# Shaping a nanobody against a DUF6898 protein

A leucine on one of the target's strands marks the spot where the starting nanobody's CDR1 and CDR2 loops converge, while CDR3 lies along another strand and reaches a helix. The target is a DUF6898 domain-containing protein from Alphaproteobacteria.

Target sequence: MDKRSVIVEFHSVGSYVKVSAIDSESLVEVSIVGDPAAGEAALQRAAVRKLEYVLQQRKPAAPAARPRGGLVV

Starting nanobody: QVQLVESGGALVQPGGSLRLSCAASGFTVRSYLMRWYRQAPGKEREWVATIGANNGNTAYEDSVKGRFTISRDDARNTVYLQMNSLKPEDTAVYYCAKMNSSYRYGFSSASWGQGTQVTVSS

Predicted starting complex, target first:
Amino acid sequence: MDKRSVIVEFHSVGSYVKVSAIDSESLVEVSIVGDPAAGEAALQRAAVRKLEYVLQQRKPAAPAARPRGGLVV
Amino acid sequence: QVQLVESGGALVQPGGSLRLSCAASGFTVRSYLMRWYRQAPGKEREWVATIGANNGNTAYEDSVKGRFTISRDDARNTVYLQMNSLKPEDTAVYYCAKMNSSYRYGFSSASWGQGTQVTVSS
């Protein structure tokens, strides 16, 4: 996880926000749905923690052509 | 200074092929997540394809899978989009994007190129 770049994206979904965290190498992606009132920093931390958990649980044998929206959560 | 210059857009007939190029300067494309987006008139910019840092994993939006291929030439510091079996609905300005990331301090942003026009019409 160290030195790895993570992309965080915010998308409005009605009155909520969808926050995606994407690992730049594996392209594993997770998302959370949150209340905008919680603040972007808190939502980003939650999404990144979810991504870190998923990356720690994943087997390394992923196909070369990859998963988009890697949703093994 | 980060710069992205897209090229290769053209007018083509349905079923045709084009290869777009994104020449980058000011950073090493291999080290970053790079994406292609497109924007048709009156529509929001939409994601098309992604190539990951280092090992070059790829991902595609459903409507272009099997027709488009994103690739990277590290020696030329250039990202490509090979577009085959083009359809009128692929008509758009195509943008290359360097995805910036910093989960420690805030939100990622992107650096964009100026775009290259692809027009598919019979």

All structures and binding changes here come from computation, and none is measured in the lab. Numbering runs sequentially along each chain, without an antibody scheme. Each candidate is built on, and compared with, the best design so far.

## S101W+S108M

Problem: Two small CDR3 serines become tryptophan and methionine. How does S101W+S108M fare?

Solution: The pair is expected to reduce affinity and is dropped. In the starting design, Ser101 rests against target Val6 and Ile7, while Ser108 touches Ile7 and hydrogen-bonds to the target's Val8 backbone. The candidate cannot be placed reliably. Bulkier side chains may crowd this strand, but neither mutation can be blamed alone.

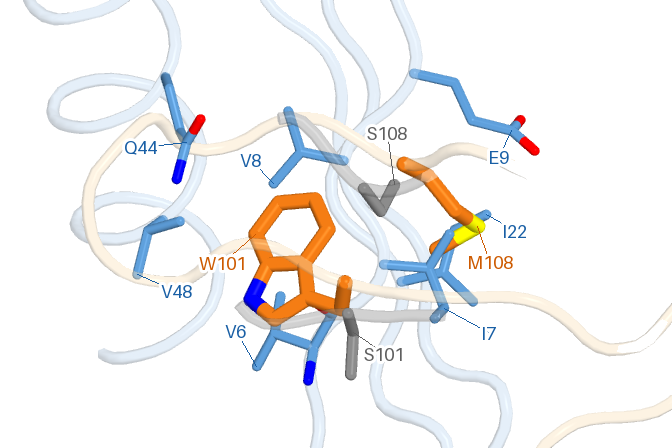
S101W+S108M laid onto the earlier pose, with old side chains gray, new ones orange and target residues, including Val6, Ile7 and Val8, blue. These views use one predicted model apiece and draw its polar contacts as dashes; only those that persist from model to model count as bonds in the text.

## F107Y

Problem: F107Y adds a hydroxyl to a CDR3 aromatic ring. What follows?

Solution: Predicted affinity is about the same, so phenylalanine stays. Both rings lie against target Phe10, Glu40 and Gln44, and tyrosine adds hydrogen bonds to the backbone of target Glu40 and Ala41. These may only repay the cost of taking the hydroxyl out of water.

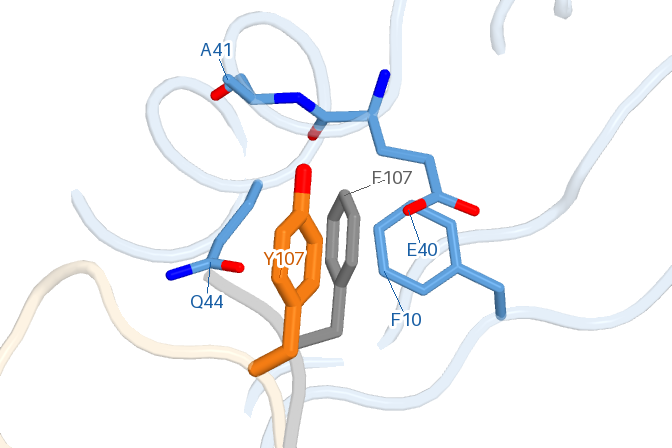
F107Y beside target Phe10, Glu40, Ala41 and Gln44.

## F107P

Problem: What happens when F107P puts proline at the same position?

Solution: This mutation is predicted to stabilize the complex and is carried forward. Pro107 keeps the contact with target Phe10 but gives up those with Glu40 and Gln44. The pose shifts, bringing binder Tyr103 against target Lys3. Proline restricts the backbone, so a better-suited loop shape may outweigh the lost aromatic surface.

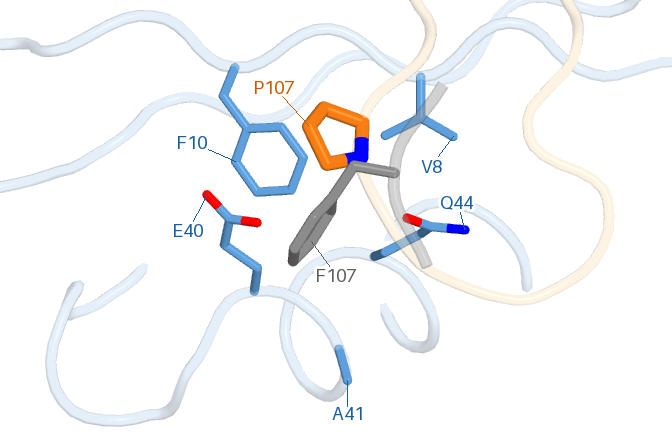
F107P with target Val8, Phe10, Glu40 and Gln44.

## N54D+R104G

Problem: N54D+R104G adds a negative charge to CDR2 and removes a positive one from CDR3. What is the effect?

Solution: The pair is expected to reduce affinity sharply and is discarded. Beforehand, Asn54 lies against target Glu25, and the Arg104 backbone hydrogen-bonds to target Gln44. Afterward, no dependable pose emerges. Aspartate could repel Glu25 and glycine could loosen CDR3, but their effects are not separated.

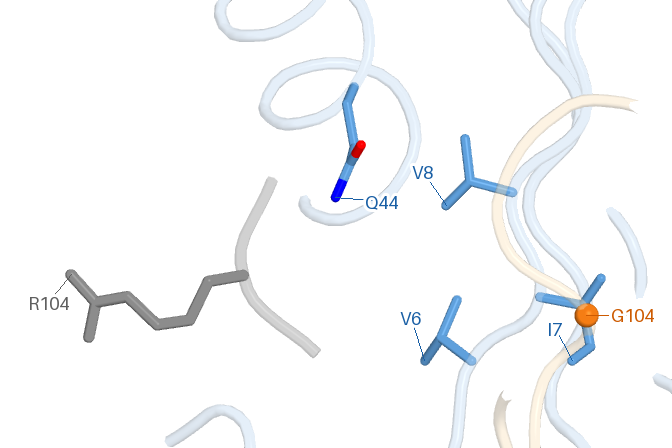
R104G overlaid on the earlier pose, near target Val6, Ile7, Val8 and Gln44.

## S102F

Problem: S102F exchanges a small polar CDR3 side chain for an aromatic one. How does the complex respond?

Solution: Its predicted stability hardly moves, and serine is retained. Ser102 makes a main-chain hydrogen bond with the backbone of target Val6, whereas Phe102 only grazes target Val6, Val8 and Gln44. The ring apparently finds no snug seat in this candidate.

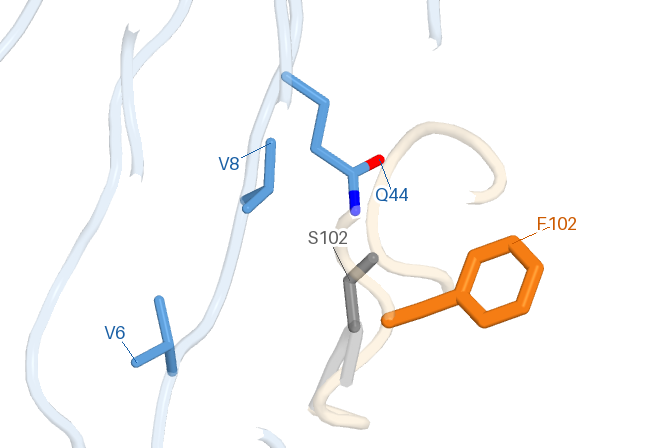
S102F near target Val6, Val8 and Gln44.

## S108L

Problem: What does S108L, placing a branched hydrophobic residue in CDR3, do?

Solution: It is predicted to destabilize the complex and is not kept. Ser108 sits against target Ile7 and hydrogen-bonds to the target's Val8 backbone through both its main chain and its hydroxyl. With leucine, the binding pose is uncertain. Losing the hydroxyl and adding bulk probably disturb this close pairing, which would also fit the earlier candidate containing S108M.

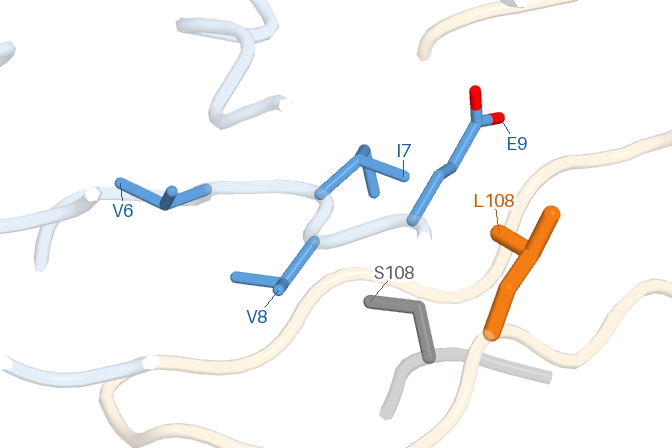
S108L alongside target Val6, Ile7, Val8 and Glu9.

## A59Y+G106K

Problem: A59Y+G106K enlarges one residue in CDR2 and one in CDR3. What is the result?

Solution: Strong destabilization is predicted, and both mutations are set aside. Ala59 only brushes target Leu27, while the Gly106 backbone hydrogen-bonds to target Gln44. The new residues have no trustworthy placement. Tyrosine may not fit, or lysine may disfavor a turn that glycine allows.

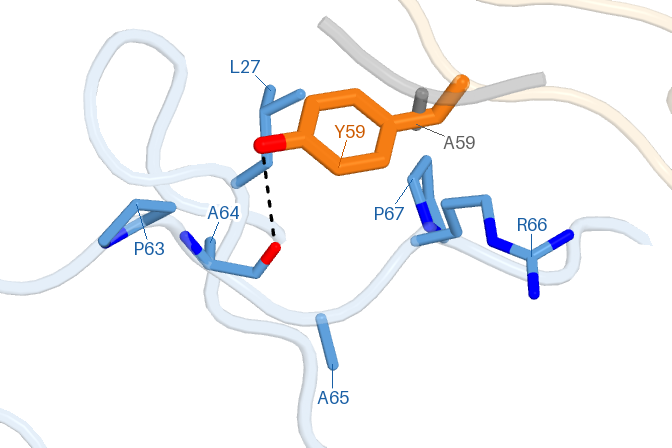
A59Y with target Leu27 and the stretch from Pro63 to Pro67.

## R104S

Problem: R104S trades a long, charged CDR3 side chain for a short, neutral one. Does predicted affinity change?

Solution: It stays roughly level, and arginine remains. The backbone hydrogen bond from Arg104 to target Gln44 fades to a light touch with serine, while binder Tyr103 gains contact with target Arg4. The charge seems dispensable, so its loss alone is unlikely to explain N54D+R104G.

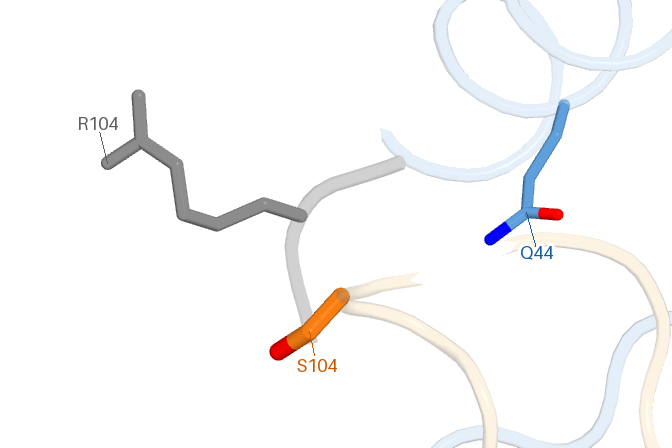
R104S next to target Gln44.

## Y103T

Problem: How does the design fare when Y103T replaces a CDR3 tyrosine with threonine?

Solution: The mutation is expected to enhance affinity, and it joins F107P. Tyr103 leans on target Lys3, whereas Thr103 hydrogen-bonds through its backbone to target Gln44. Binder Ser102 also gains a hydrogen bond to the target's Val6 backbone. The smaller, branched residue may help by letting the loop settle between strand and helix.

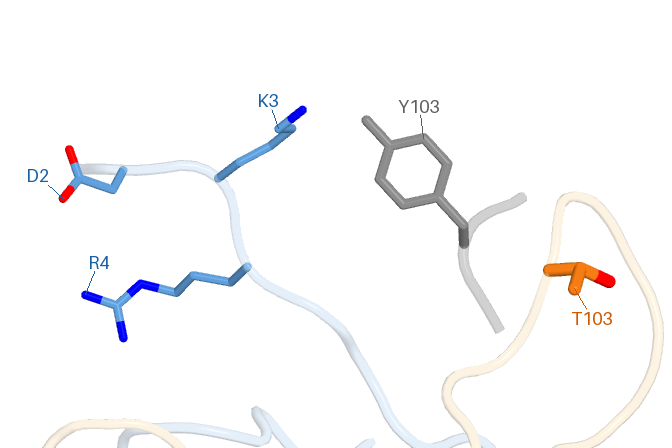
Y103T with target Asp2, Lys3 and Arg4.

## N54G

Problem: N54G removes a CDR2 side chain altogether. What comes of it?

Solution: Little change in affinity is expected, so asparagine stays. Asn54 touches and hydrogen-bonds to target Glu25, while Gly54 makes no lasting contact. This bond to a target loop may be worth little because water can replace it. Removing a neutral partner also differs from putting a like charge beside glutamate, as N54D does.

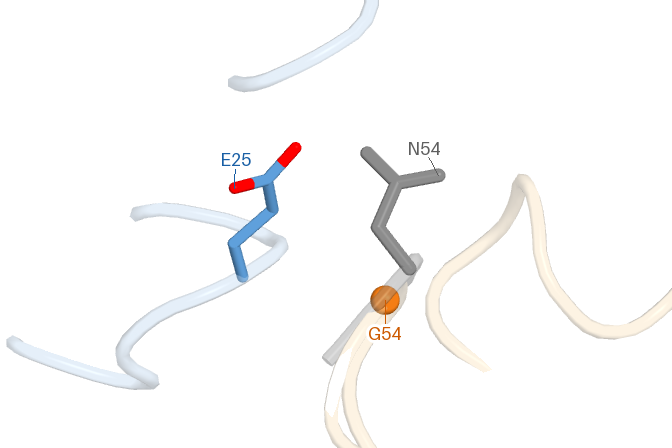
N54G beside target Glu25.

## T50V

Problem: T50V swaps a hydroxyl for a methyl in CDR2, preserving the branched shape. What is the outcome?

Solution: The swap is predicted to destabilize the complex greatly and is rejected. Thr50 presses against target Leu27, and the valine candidate has no convincing pose. That contact does not explain the result, since valine should suit leucine. The hydroxyl might support the nanobody's own structure.

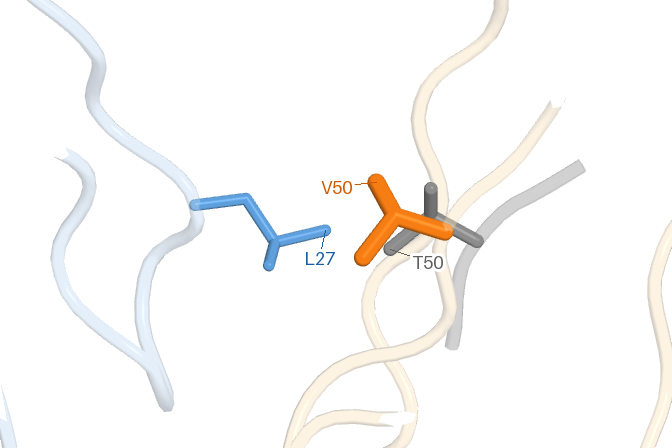
T50V beside target Leu27.

## T58V

Problem: T58V makes the same exchange farther along CDR2. How does it compare with the best design so far?

Solution: Predicted stability is essentially unchanged, and the mutation is not adopted. Threonine and valine alike merely skim target Leu27. This position seems peripheral, a reminder that the same chemical change can matter very differently at two sites.

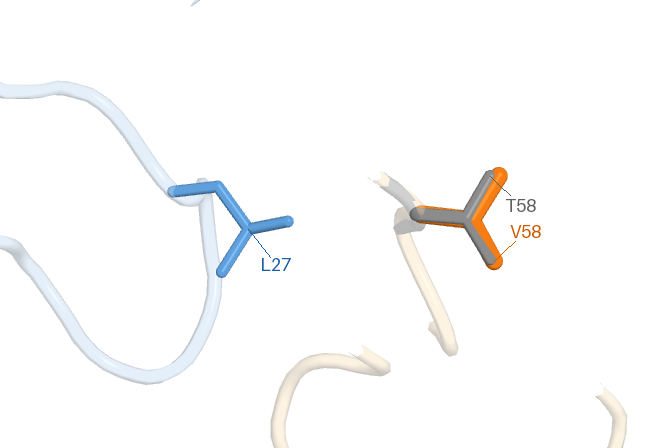
T58V near target Leu27, with the earlier binder laid onto the new pose.

## S101P

Problem: What is the effect of S101P, which turns a CDR3 serine into proline?

Solution: Enhanced affinity is expected, making this the best design so far. Ser101 by now hydrogen-bonds to target Ser5, and Pro101 nestles against that residue instead. Proline may hold the loop in its binding shape, more than repaying the lost bond without the bulk of the tryptophan tried earlier.

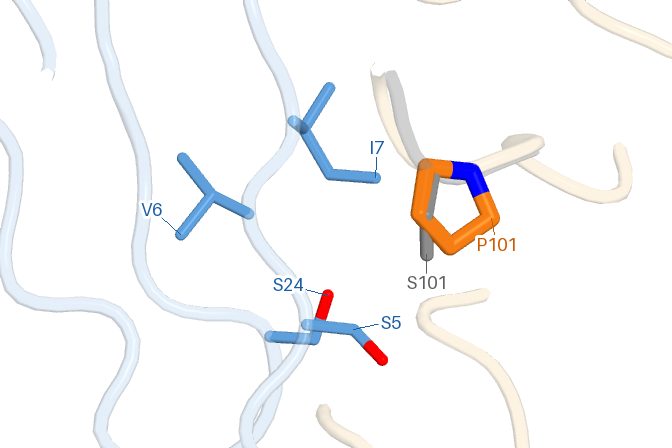
S101P with target Ser5, Val6, Ile7 and Ser24.

## S109T

Problem: S109T adds a methyl group to a CDR3 serine. What does that do?

Solution: The complex is predicted to be about as stable as before, and serine is kept. Neither residue makes a persistent contact with the target, so the methyl probably has nothing to engage.

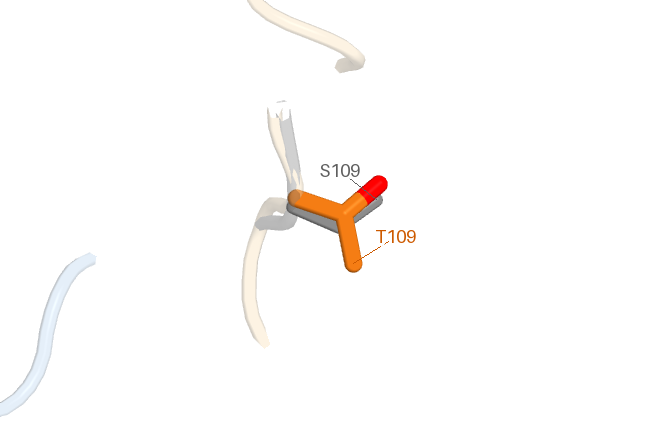
S109T, with no target residue close enough to draw.

## N55G+S102F

Problem: N55G+S102F removes a CDR2 side chain and revisits phenylalanine in CDR3. How does the pair fare?

Solution: It is predicted to stabilize the complex, and both mutations are carried forward. Asn55 scarcely reaches target Glu25, and Gly55 has no steady partner. Ser102 touches target Val8 and bonds to the Val6 backbone. Phe102 loses the hydroxyl's bond but keeps the main-chain one, and packs against target Val6, Val8, Gln44 and Val48.

The ring now covers a largely hydrophobic patch between strand and helix. Since S102F alone is neutral in the earlier design, binder Pro101 and Thr103 may position it better, although a contribution from N55G cannot be excluded.

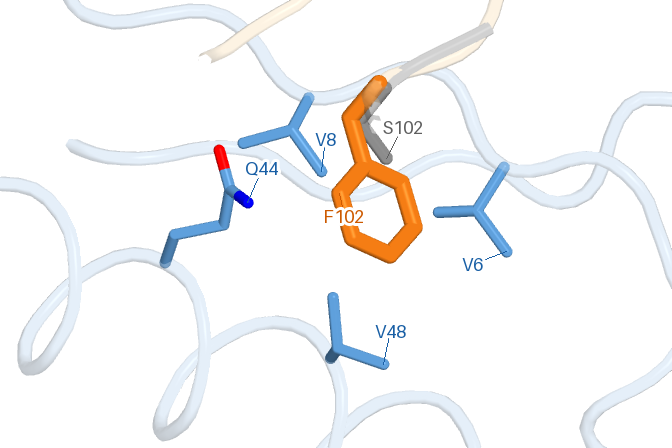
S102F among target Val6, Val8, Gln44 and Val48.

## P101L+S108E

Problem: What happens when P101L+S108E brings leucine and glutamate into CDR3?

Solution: A large reduction in affinity is expected, and the pair is dropped. Leu101 touches target Ser5 as proline does, but Glu108 loses serine's contact with target Ile7 and its hydrogen bonds to Val8. The pose shifts: binder Phe102 leaves target Val6 and Val48, and binder Thr103 loses its bond to target Gln44. Disruption at position 108 would agree with S108L, though losing proline's rigidity may also matter.

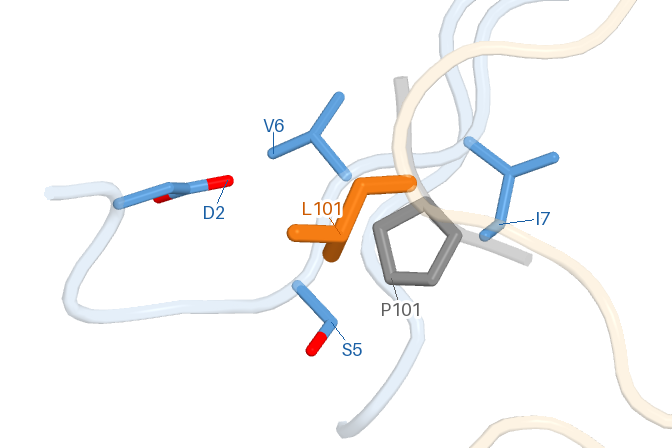
P101L with target Asp2, Ser5, Val6 and Ile7.

## The resulting design and what the target favors

The best design overall carries N55G+S101P+S102F+Y103T+F107P. It is predicted to form a far more stable complex than the starting nanobody, with a confidently modelled interface.

Final sequence: QVQLVESGGALVQPGGSLRLSCAASGFTVRSYLMRWYRQAPGKEREWVATIGANGGNTAYEDSVKGRFTISRDDARNTVYLQMNSLKPEDTAVYYCAKMNPFTRYGPSSASWGQGTQVTVSS

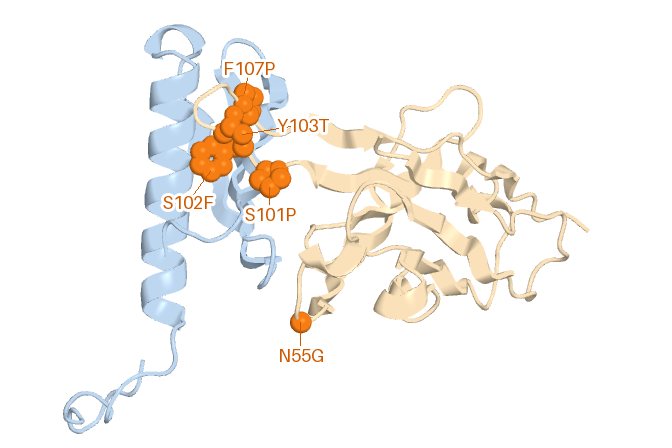
The final complex, with the target pale blue, the binder pale orange and side chains that differ from the start as orange spheres.

The predictions favor a CDR3 that pairs with the target's backbone, through binder Phe102 at target Val6 and binder Ser108 at target Val8. Prolines suit binder positions 101 and 107, against target Ser5 and Phe10, and threonine suits 103, whose backbone reaches target Gln44. In that setting, an aromatic ring at 102 covers the target's Val6, Val8 and Val48.

Other modelled contacts persist from the start. Binder Leu33 and Met99 offer hydrophobic surface to target Ile7, binder Arg35 forms a salt bridge with target Glu9, and CDR2 meets target Ser24, Glu25 and Leu27. Positions 33, 35 and 99 are never mutated, so their preferences remain untested.

The predictions argue against valine in place of binder Thr50 and against larger residues in place of Ser108. They also disfavor N54D+R104G and A59Y+G106K as pairs, while tolerating N54G, T58V, R104S and S109T individually. Overall, they appear to reward a well-shaped loop lying close to the target strand more than extra side-chain hydrogen bonds.